User: The target is the bacterial H protein of the glycine cleavage system, and the binder is a nanobody.

Target sequence: MSNPSNLRYAPTHEWAKQDGDVVTIGVTAFAIEQLTEPTYLELPTVGAELKAGDKFGIIESYKSTSDLYSPVAGTVIERNEPLVDDGPTKRKGDPKPVNDDAFGAGWMVKIKLAPGATLEHLLTAAQYDQQLASEGH

Starting nanobody: QVQLVESGGGLVQAGGTLKLSCAASGSDSRLIEMAWYRQAPGKQRELVASITDSGSTNYADSVKGRFTISKDNAENTLYLRMNSLKPEDTAVYYCKAIYIEDGPFYIYWGQGTQVTVSS

Co-folded model of the target and the binder:
Amino acid sequence: MSNPSNLRYAPTHEWAKQDGDVVTIGVTAFAIEQLTEPTYLELPTVGAELKAGDKFGIIESYKSTSDLYSPVAGTVIERNEPLVDDGPTKRKGDPKPVNDDAFGAGWMVKIKLAPGATLEHLLTAAQYDQQLASEGH
Amino acid sequence: QVQLVESGGGLVQAGGTLKLSCAASGSDSRLIEMAWYRQAPGKQRELVASITDSGSTNYADSVKGRFTISKDNAENTLYLRMNSLKPEDTAVYYCKAIYIEDGPFYIYWGQGTQVTVSS
Repeated sequence: MSNPSNLRYAPTHEWAKQDGDVVTIGVTAFAIEQLTEPTYLELPTVGAELKAGDKFGIIESYKSTSDLYSPVAGTVIERNEPLVDDGPTKRKGDPKPVNDDAFGAGWMVKIKLAPGATLEHLLTAAQYDQQLASEGH
Repeated sequence: QVQLVESGGGLVQAGGTLKLSCAASGSDSRLIEMAWYRQAPGKQRELVASITDSGSTNYADSVKGRFTISKDNAENTLYLRMNSLKPEDTAVYYCKAIYIEDGPFYIYWGQGTQVTVSS
């Protein structure tokens, strides 16, 4: 599974896709390979304000639990609601898309960037691949 | 710049216990995650255990139940308590840390400490 070249990556295995001042966030296929099939996902509420490096959620499998860190600073403007539990309706979230299509349907949140913010601090696909190789992958 | 210094390695009999330490210094940045990796001769480096700033932990299957990762935030020190050691645990153990500094993420590695488990 290759890491798409049109994305930026955090060392903590989140990807970021920029469309103007909106950034879509998810986790890489590598992260899911290490976690195994996710069973639970917790995401921030719409309106939450995040700094780069803030914990914004939790992803779990029967094997382990991992924190999710925001690659960018901004405000959460949208989340992939089917992935997470909905307390008012008691619907259980289904994180299967994160497992099956980590870079597409498995997207998690959309962040509105502060004016002038960039993704220059994030890794390119090649740099992320180099990090994985240095870690034995 | 962050410096990571491992200690606590050595020679131990199979079934024994060691406690590794990794002291982090020189940082005014926010710590995101720390981890222990190991590399045996002729093998690829592999994750042993990791711990996030919030305290979430992850372990390789081969060490789960035998090793415990922990962190002392006051002393900025990462630990790995290794129980029931096996010859297969023989390796150089490396400390890794991920920090964020006003936007950029940084990965730091220590120089490693040798653990040798004799049968």

Where is the binding site?

Advisor: It spans the target's strand around D67 and Y69, loops carrying P11, A52 to K55 and H121, and a helix bearing Q131 and E135. Numbering is sequential along each chain, with no antibody scheme. All structures and outcomes here are computed predictions, and none is an experimental measurement.

User: What does the nanobody replacement I32R do in CDR1?

Advisor: It is predicted to be deleterious. Isoleucine rests against target G53 and Y69. Arginine keeps the Y69 contact and hydrogen bonds to both residues, but binder R30 and I100 lose hold of target A52. A long, charged side chain may fit poorly here.

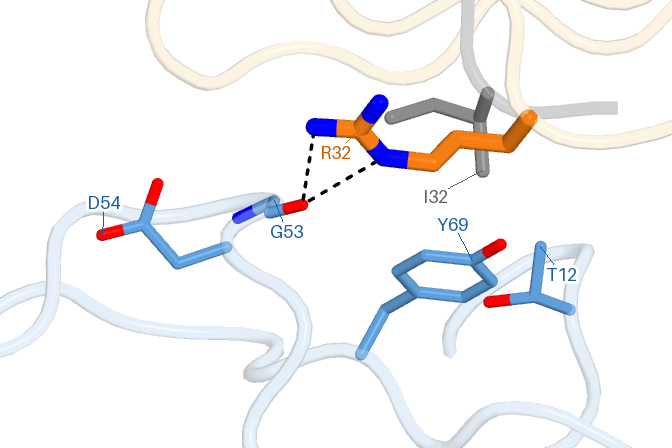
Binder I32R near target G53 and Y69, with the old side chain gray, the new one orange and target residues blue. The close-ups each come from a single predicted structure, whose polar contacts are dashed; the discussion ignores those that don't recur across predictions.

User: What about I107H in CDR3?

Advisor: The prediction is strongly deleterious. Isoleucine packs against target P11 and Q131, whereas the mutant has no reliable placement on the target. A polar ring probably substitutes poorly for that aliphatic surface.

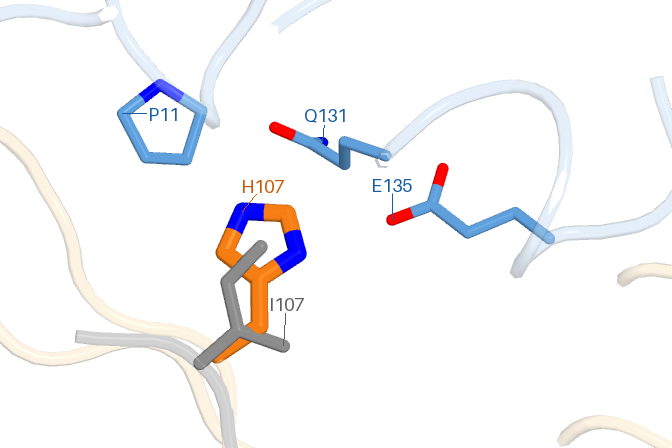
I107H laid onto the parent's pose, near target P11, Q131 and E135.

User: And G103Y, in the same loop?

Advisor: This mutant is predicted to be deleterious. Glycine grazes target H121, and tyrosine only brushes E120 and H121. These contacts do not explain the drop, though the loop may need glycine's flexibility.

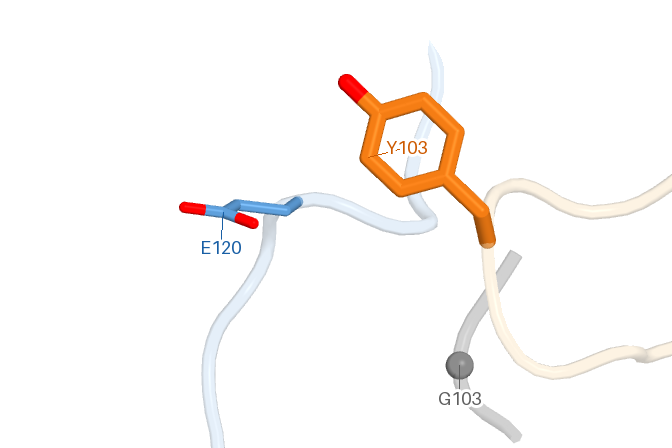
G103Y near target E120, with the parent laid onto the mutant's pose.

User: How does I32Q fare?

Advisor: A deleterious effect is predicted. Glutamine packs against target T12 and Y69 and hydrogen bonds to G53 and Y69, while binder R30 and P104 lose some packing. As with arginine, extra hydrogen bonds apparently cannot offset putting a polar group here.

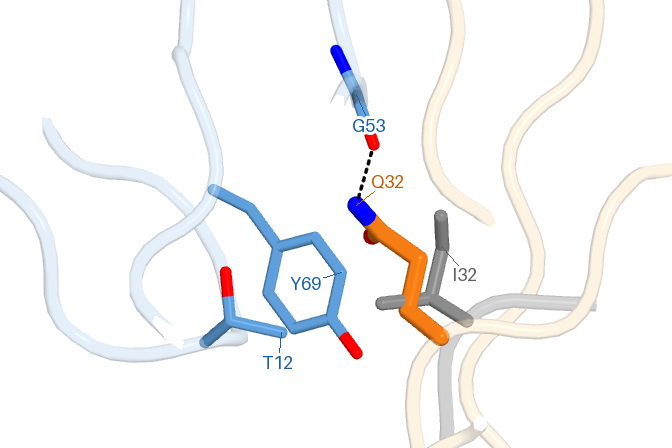
I32Q beside target T12, G53 and Y69.

User: What happens with S54G in CDR2?

Advisor: It is predicted to be deleterious. Serine hydrogen bonds to target D67, while glycine makes no lasting contact. The hydroxyl, a natural partner for a carboxylate, is probably what is missed.

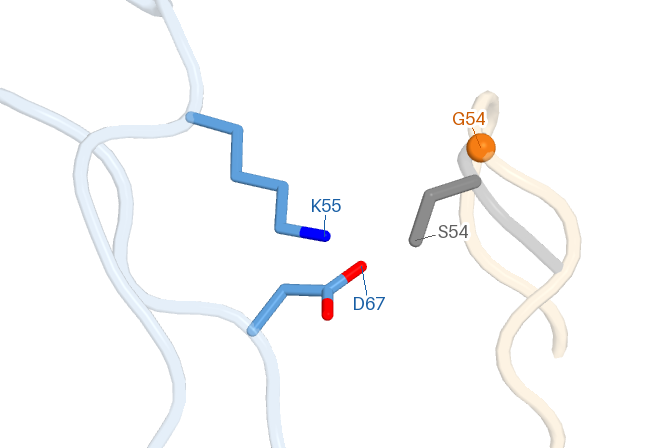
S54G near target K55 and D67.

User: And I107Y?

Advisor: Tyrosine is predicted to be strongly deleterious. It gives up isoleucine's packing on target P11 and hardly reaches Q131. Together with histidine, this suggests that the spot suits a compact aliphatic group better than a ring.

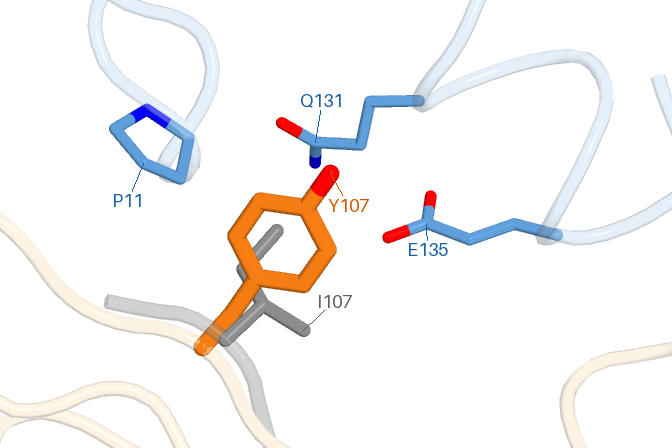
I107Y near target P11, Q131 and E135.

User: What does I32L do?

Advisor: It is predicted to be beneficial, and this mutant becomes the parent sequence. Leucine trades packing on target G53 for T12, stays against Y69 and hydrogen bonds to it through the backbone. Some contacts disappear, including binder S56's bond to target D67. Glutamine makes similar contacts, so leucine's advantage plausibly lies in offering the tyrosine ring a nonpolar surface of suitable shape.

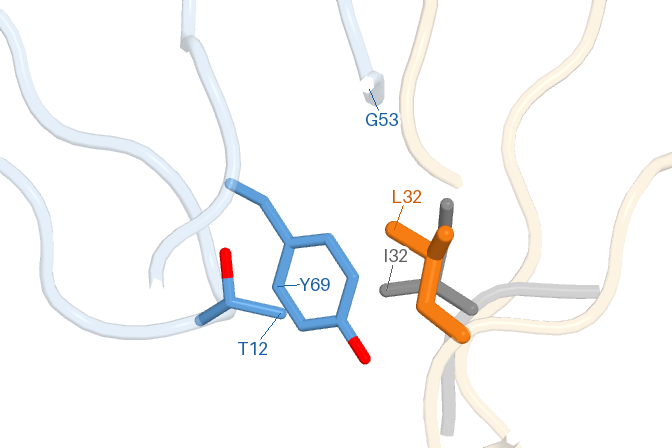
I32L beside target T12, G53 and Y69.

User: What about D53N+I100L+G103A+F105L, across CDR2 and CDR3?

Advisor: The combination is predicted to be strongly deleterious, with no dependable binding pose. In the parent, I100 lies against target A52 and G53, and F105 covers target A10, P11, H121 and L122, while binder D53 and G103 touch only lightly. Losing the broad aromatic contact could matter, but no single replacement can be blamed.

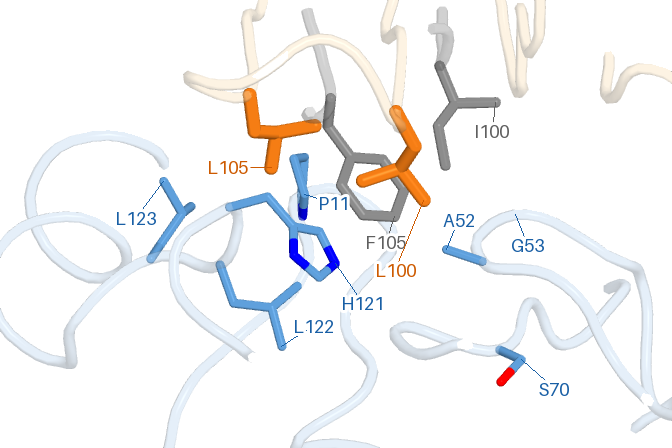
F105L and I100L near target P11, A52, G53, H121 and L122.

User: How does T52L in CDR2 do?

Advisor: The predicted effect is strongly deleterious. Threonine both packs against target D67 and hydrogen bonds to it, and leucine keeps only the packing. That likely leaves a carboxylate facing hydrocarbon, a cost not repaid by binder F105's added contact with target P71.

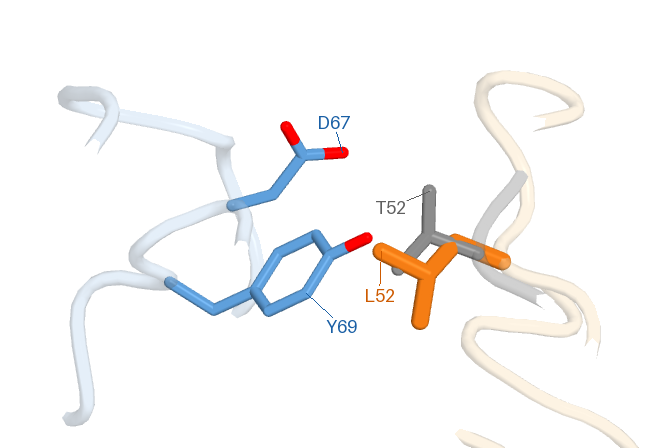
T52L near target D67 and Y69.

User: And I98S in CDR3?

Advisor: It is predicted to be strongly deleterious. Isoleucine sits against target P11 and T12, and the mutant cannot be placed with confidence. Serine is presumably too small and polar to cover that patch.

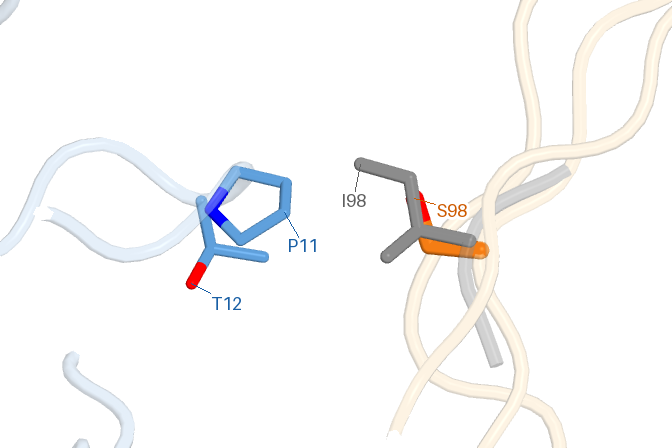
I98S laid onto the parent's pose, near target P11 and T12.

User: What does E33I do in CDR1?

Advisor: It is predicted to be neutral. Glutamate has no stable contact, whereas isoleucine packs against target T12 and Y69, and binder S56, N58 and K64 gain contacts along target K63 to T65. These additions bring no clear gain, so the parent sequence stays.

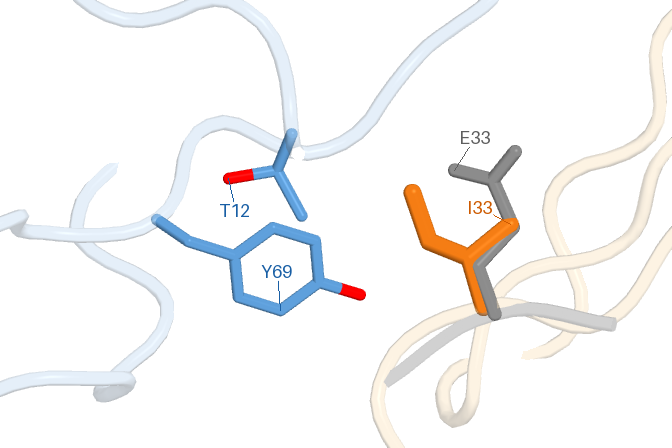
E33I beside target T12 and Y69.

User: What about P104V in CDR3?

Advisor: Valine is predicted to be beneficial, giving a new parent sequence. Both proline and valine merely skim target H121. Binder S56, N58 and K64 gain contacts with target T65, S64 and K63, but the neutral E33I gains those too, so they do not explain the result. Removing proline's backbone constraint may help the loop settle.

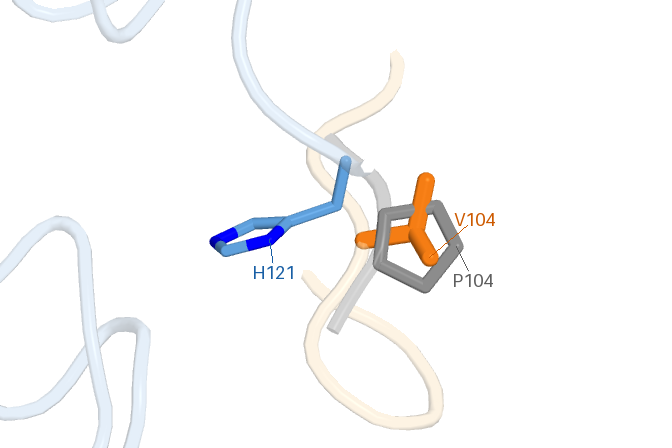
P104V near target H121.

User: And S56N in CDR2?

Advisor: The prediction is neutral, and the replacement is not kept. Asparagine retains serine's packing on target T65 and adds a hydrogen bond to D67. Meanwhile binder S54 gains a bond to target K55, but Y37, N58 and D61 lose polar contacts with target E135, S64 and K63. The changes seem to cancel.

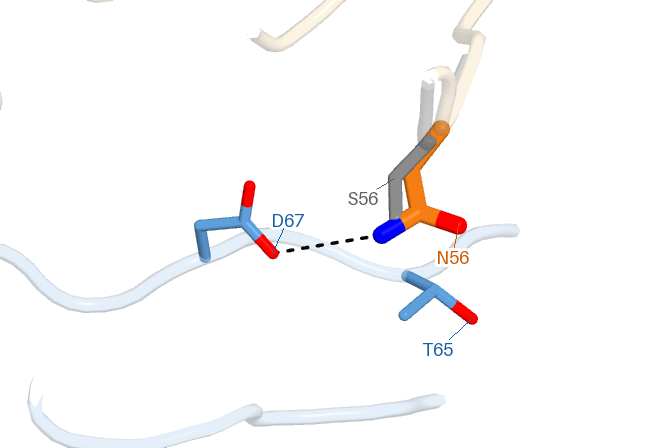
S56N beside target T65 and D67.

User: How does S29G+E33I+T52S+N58K, across CDR1 and CDR2, fare?

Advisor: Together they are predicted to be beneficial, and all pass into the parent sequence. Position 29 has no steady contact before or after. I33 packs against target Y69, which glutamate only grazed, and S52 preserves the hydrogen bond to target D67 that leucine could not make. Where N58 engaged target S64 and T65, K58 packs against and hydrogen bonds to S66. Binder D53 now bonds to target Y69, though it sits near the like-charged D67, and a few contacts elsewhere are lost. No replacement can take the credit alone.

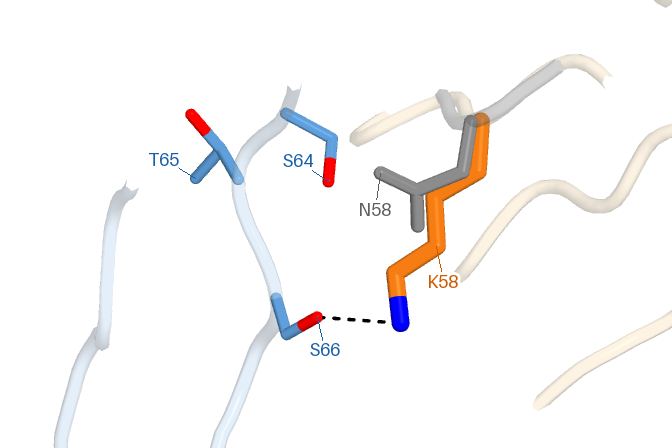
N58K near target S64, T65 and S66.

User: What does Y59F do in CDR2?

Advisor: It is predicted to be neutral, leaving the parent sequence unchanged. Neither ring makes a persistent contact with the target, so the hydroxyl appears dispensable.

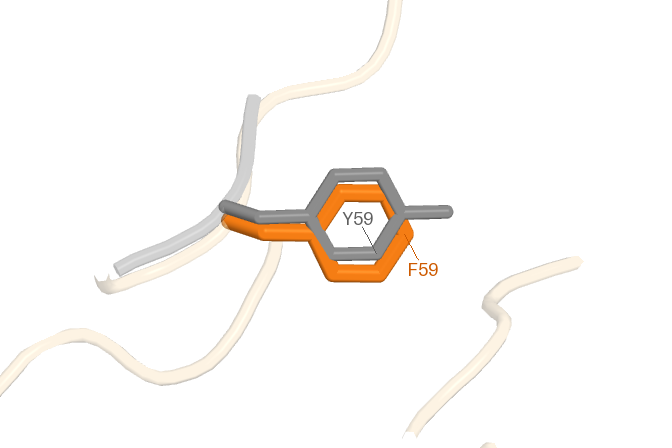
Y59F, with no target residue close enough to draw.

User: And R30H+L32Y+Y59D+G103H, spread over all three CDRs?

Advisor: This mutant is predicted to be strongly deleterious, and no trustworthy pose emerges. In the parent, R30 forms a salt bridge with target D54 and bonds to the G53 backbone, and L32 lies against target Y69, while Y59 and G103 have little or no contact. Histidine is shorter than arginine and mostly uncharged, and tyrosine is bulkier than leucine, but the separate effects cannot be untangled.

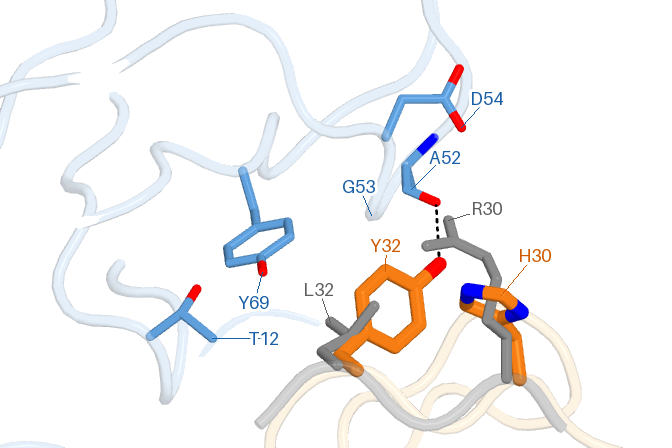
L32Y and R30H near target T12, A52, G53, D54 and Y69.

User: Which design is best overall?

Advisor: The one carrying S29G+I32L+E33I+T52S+N58K+P104V. It is predicted to be far better than the start, with a confidently modelled interface.

Final nanobody: QVQLVESGGGLVQAGGTLKLSCAASGSDGRLLIMAWYRQAPGKQRELVASISDSGSTKYADSVKGRFTISKDNAENTLYLRMNSLKPEDTAVYYCKAIYIEDGVFYIYWGQGTQVTVSS

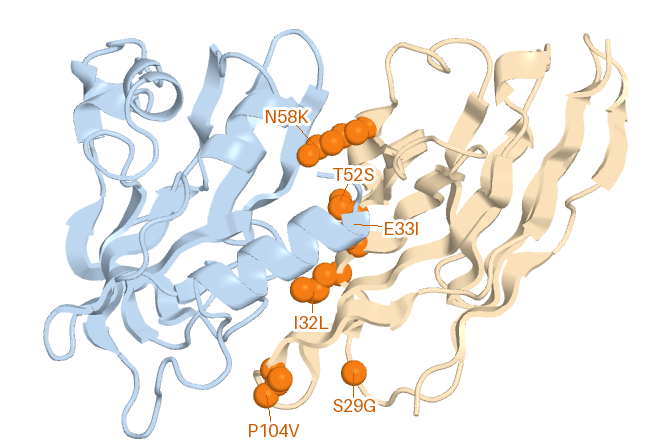
The final complex, with the target pale blue, the binder pale orange and side chains that differ from the start as orange spheres.

User: What does this target want from a binder?

Advisor: The predictions favor nonpolar cover around target P11, supplied by binder I98, F105 and I107, with I100 against the target's A52 and G53. At target Y69 they favor leucine at binder position 32, accompanied by I33, although that isoleucine is neutral alone. Target D67 is best met by small hydrogen-bond donors, with hydroxyls at binder positions 52 and 54 and either serine or asparagine at 56. In CDR3, valine is preferred to proline at 104.

The modelled interface also pairs binder R30 with target D54, K58 with target S66, and K96 with target E135, where framework Y37 and W109 add packing. None of these positions is tested alone.

The predictions argue against rings at binder position 107, serine at 98, long polar side chains at 32, tyrosine at 103, and removing the hydroxyl at 52 or 54. Additional contacts are not enough, since the favored side chains are those whose shape and polarity match the surface they face.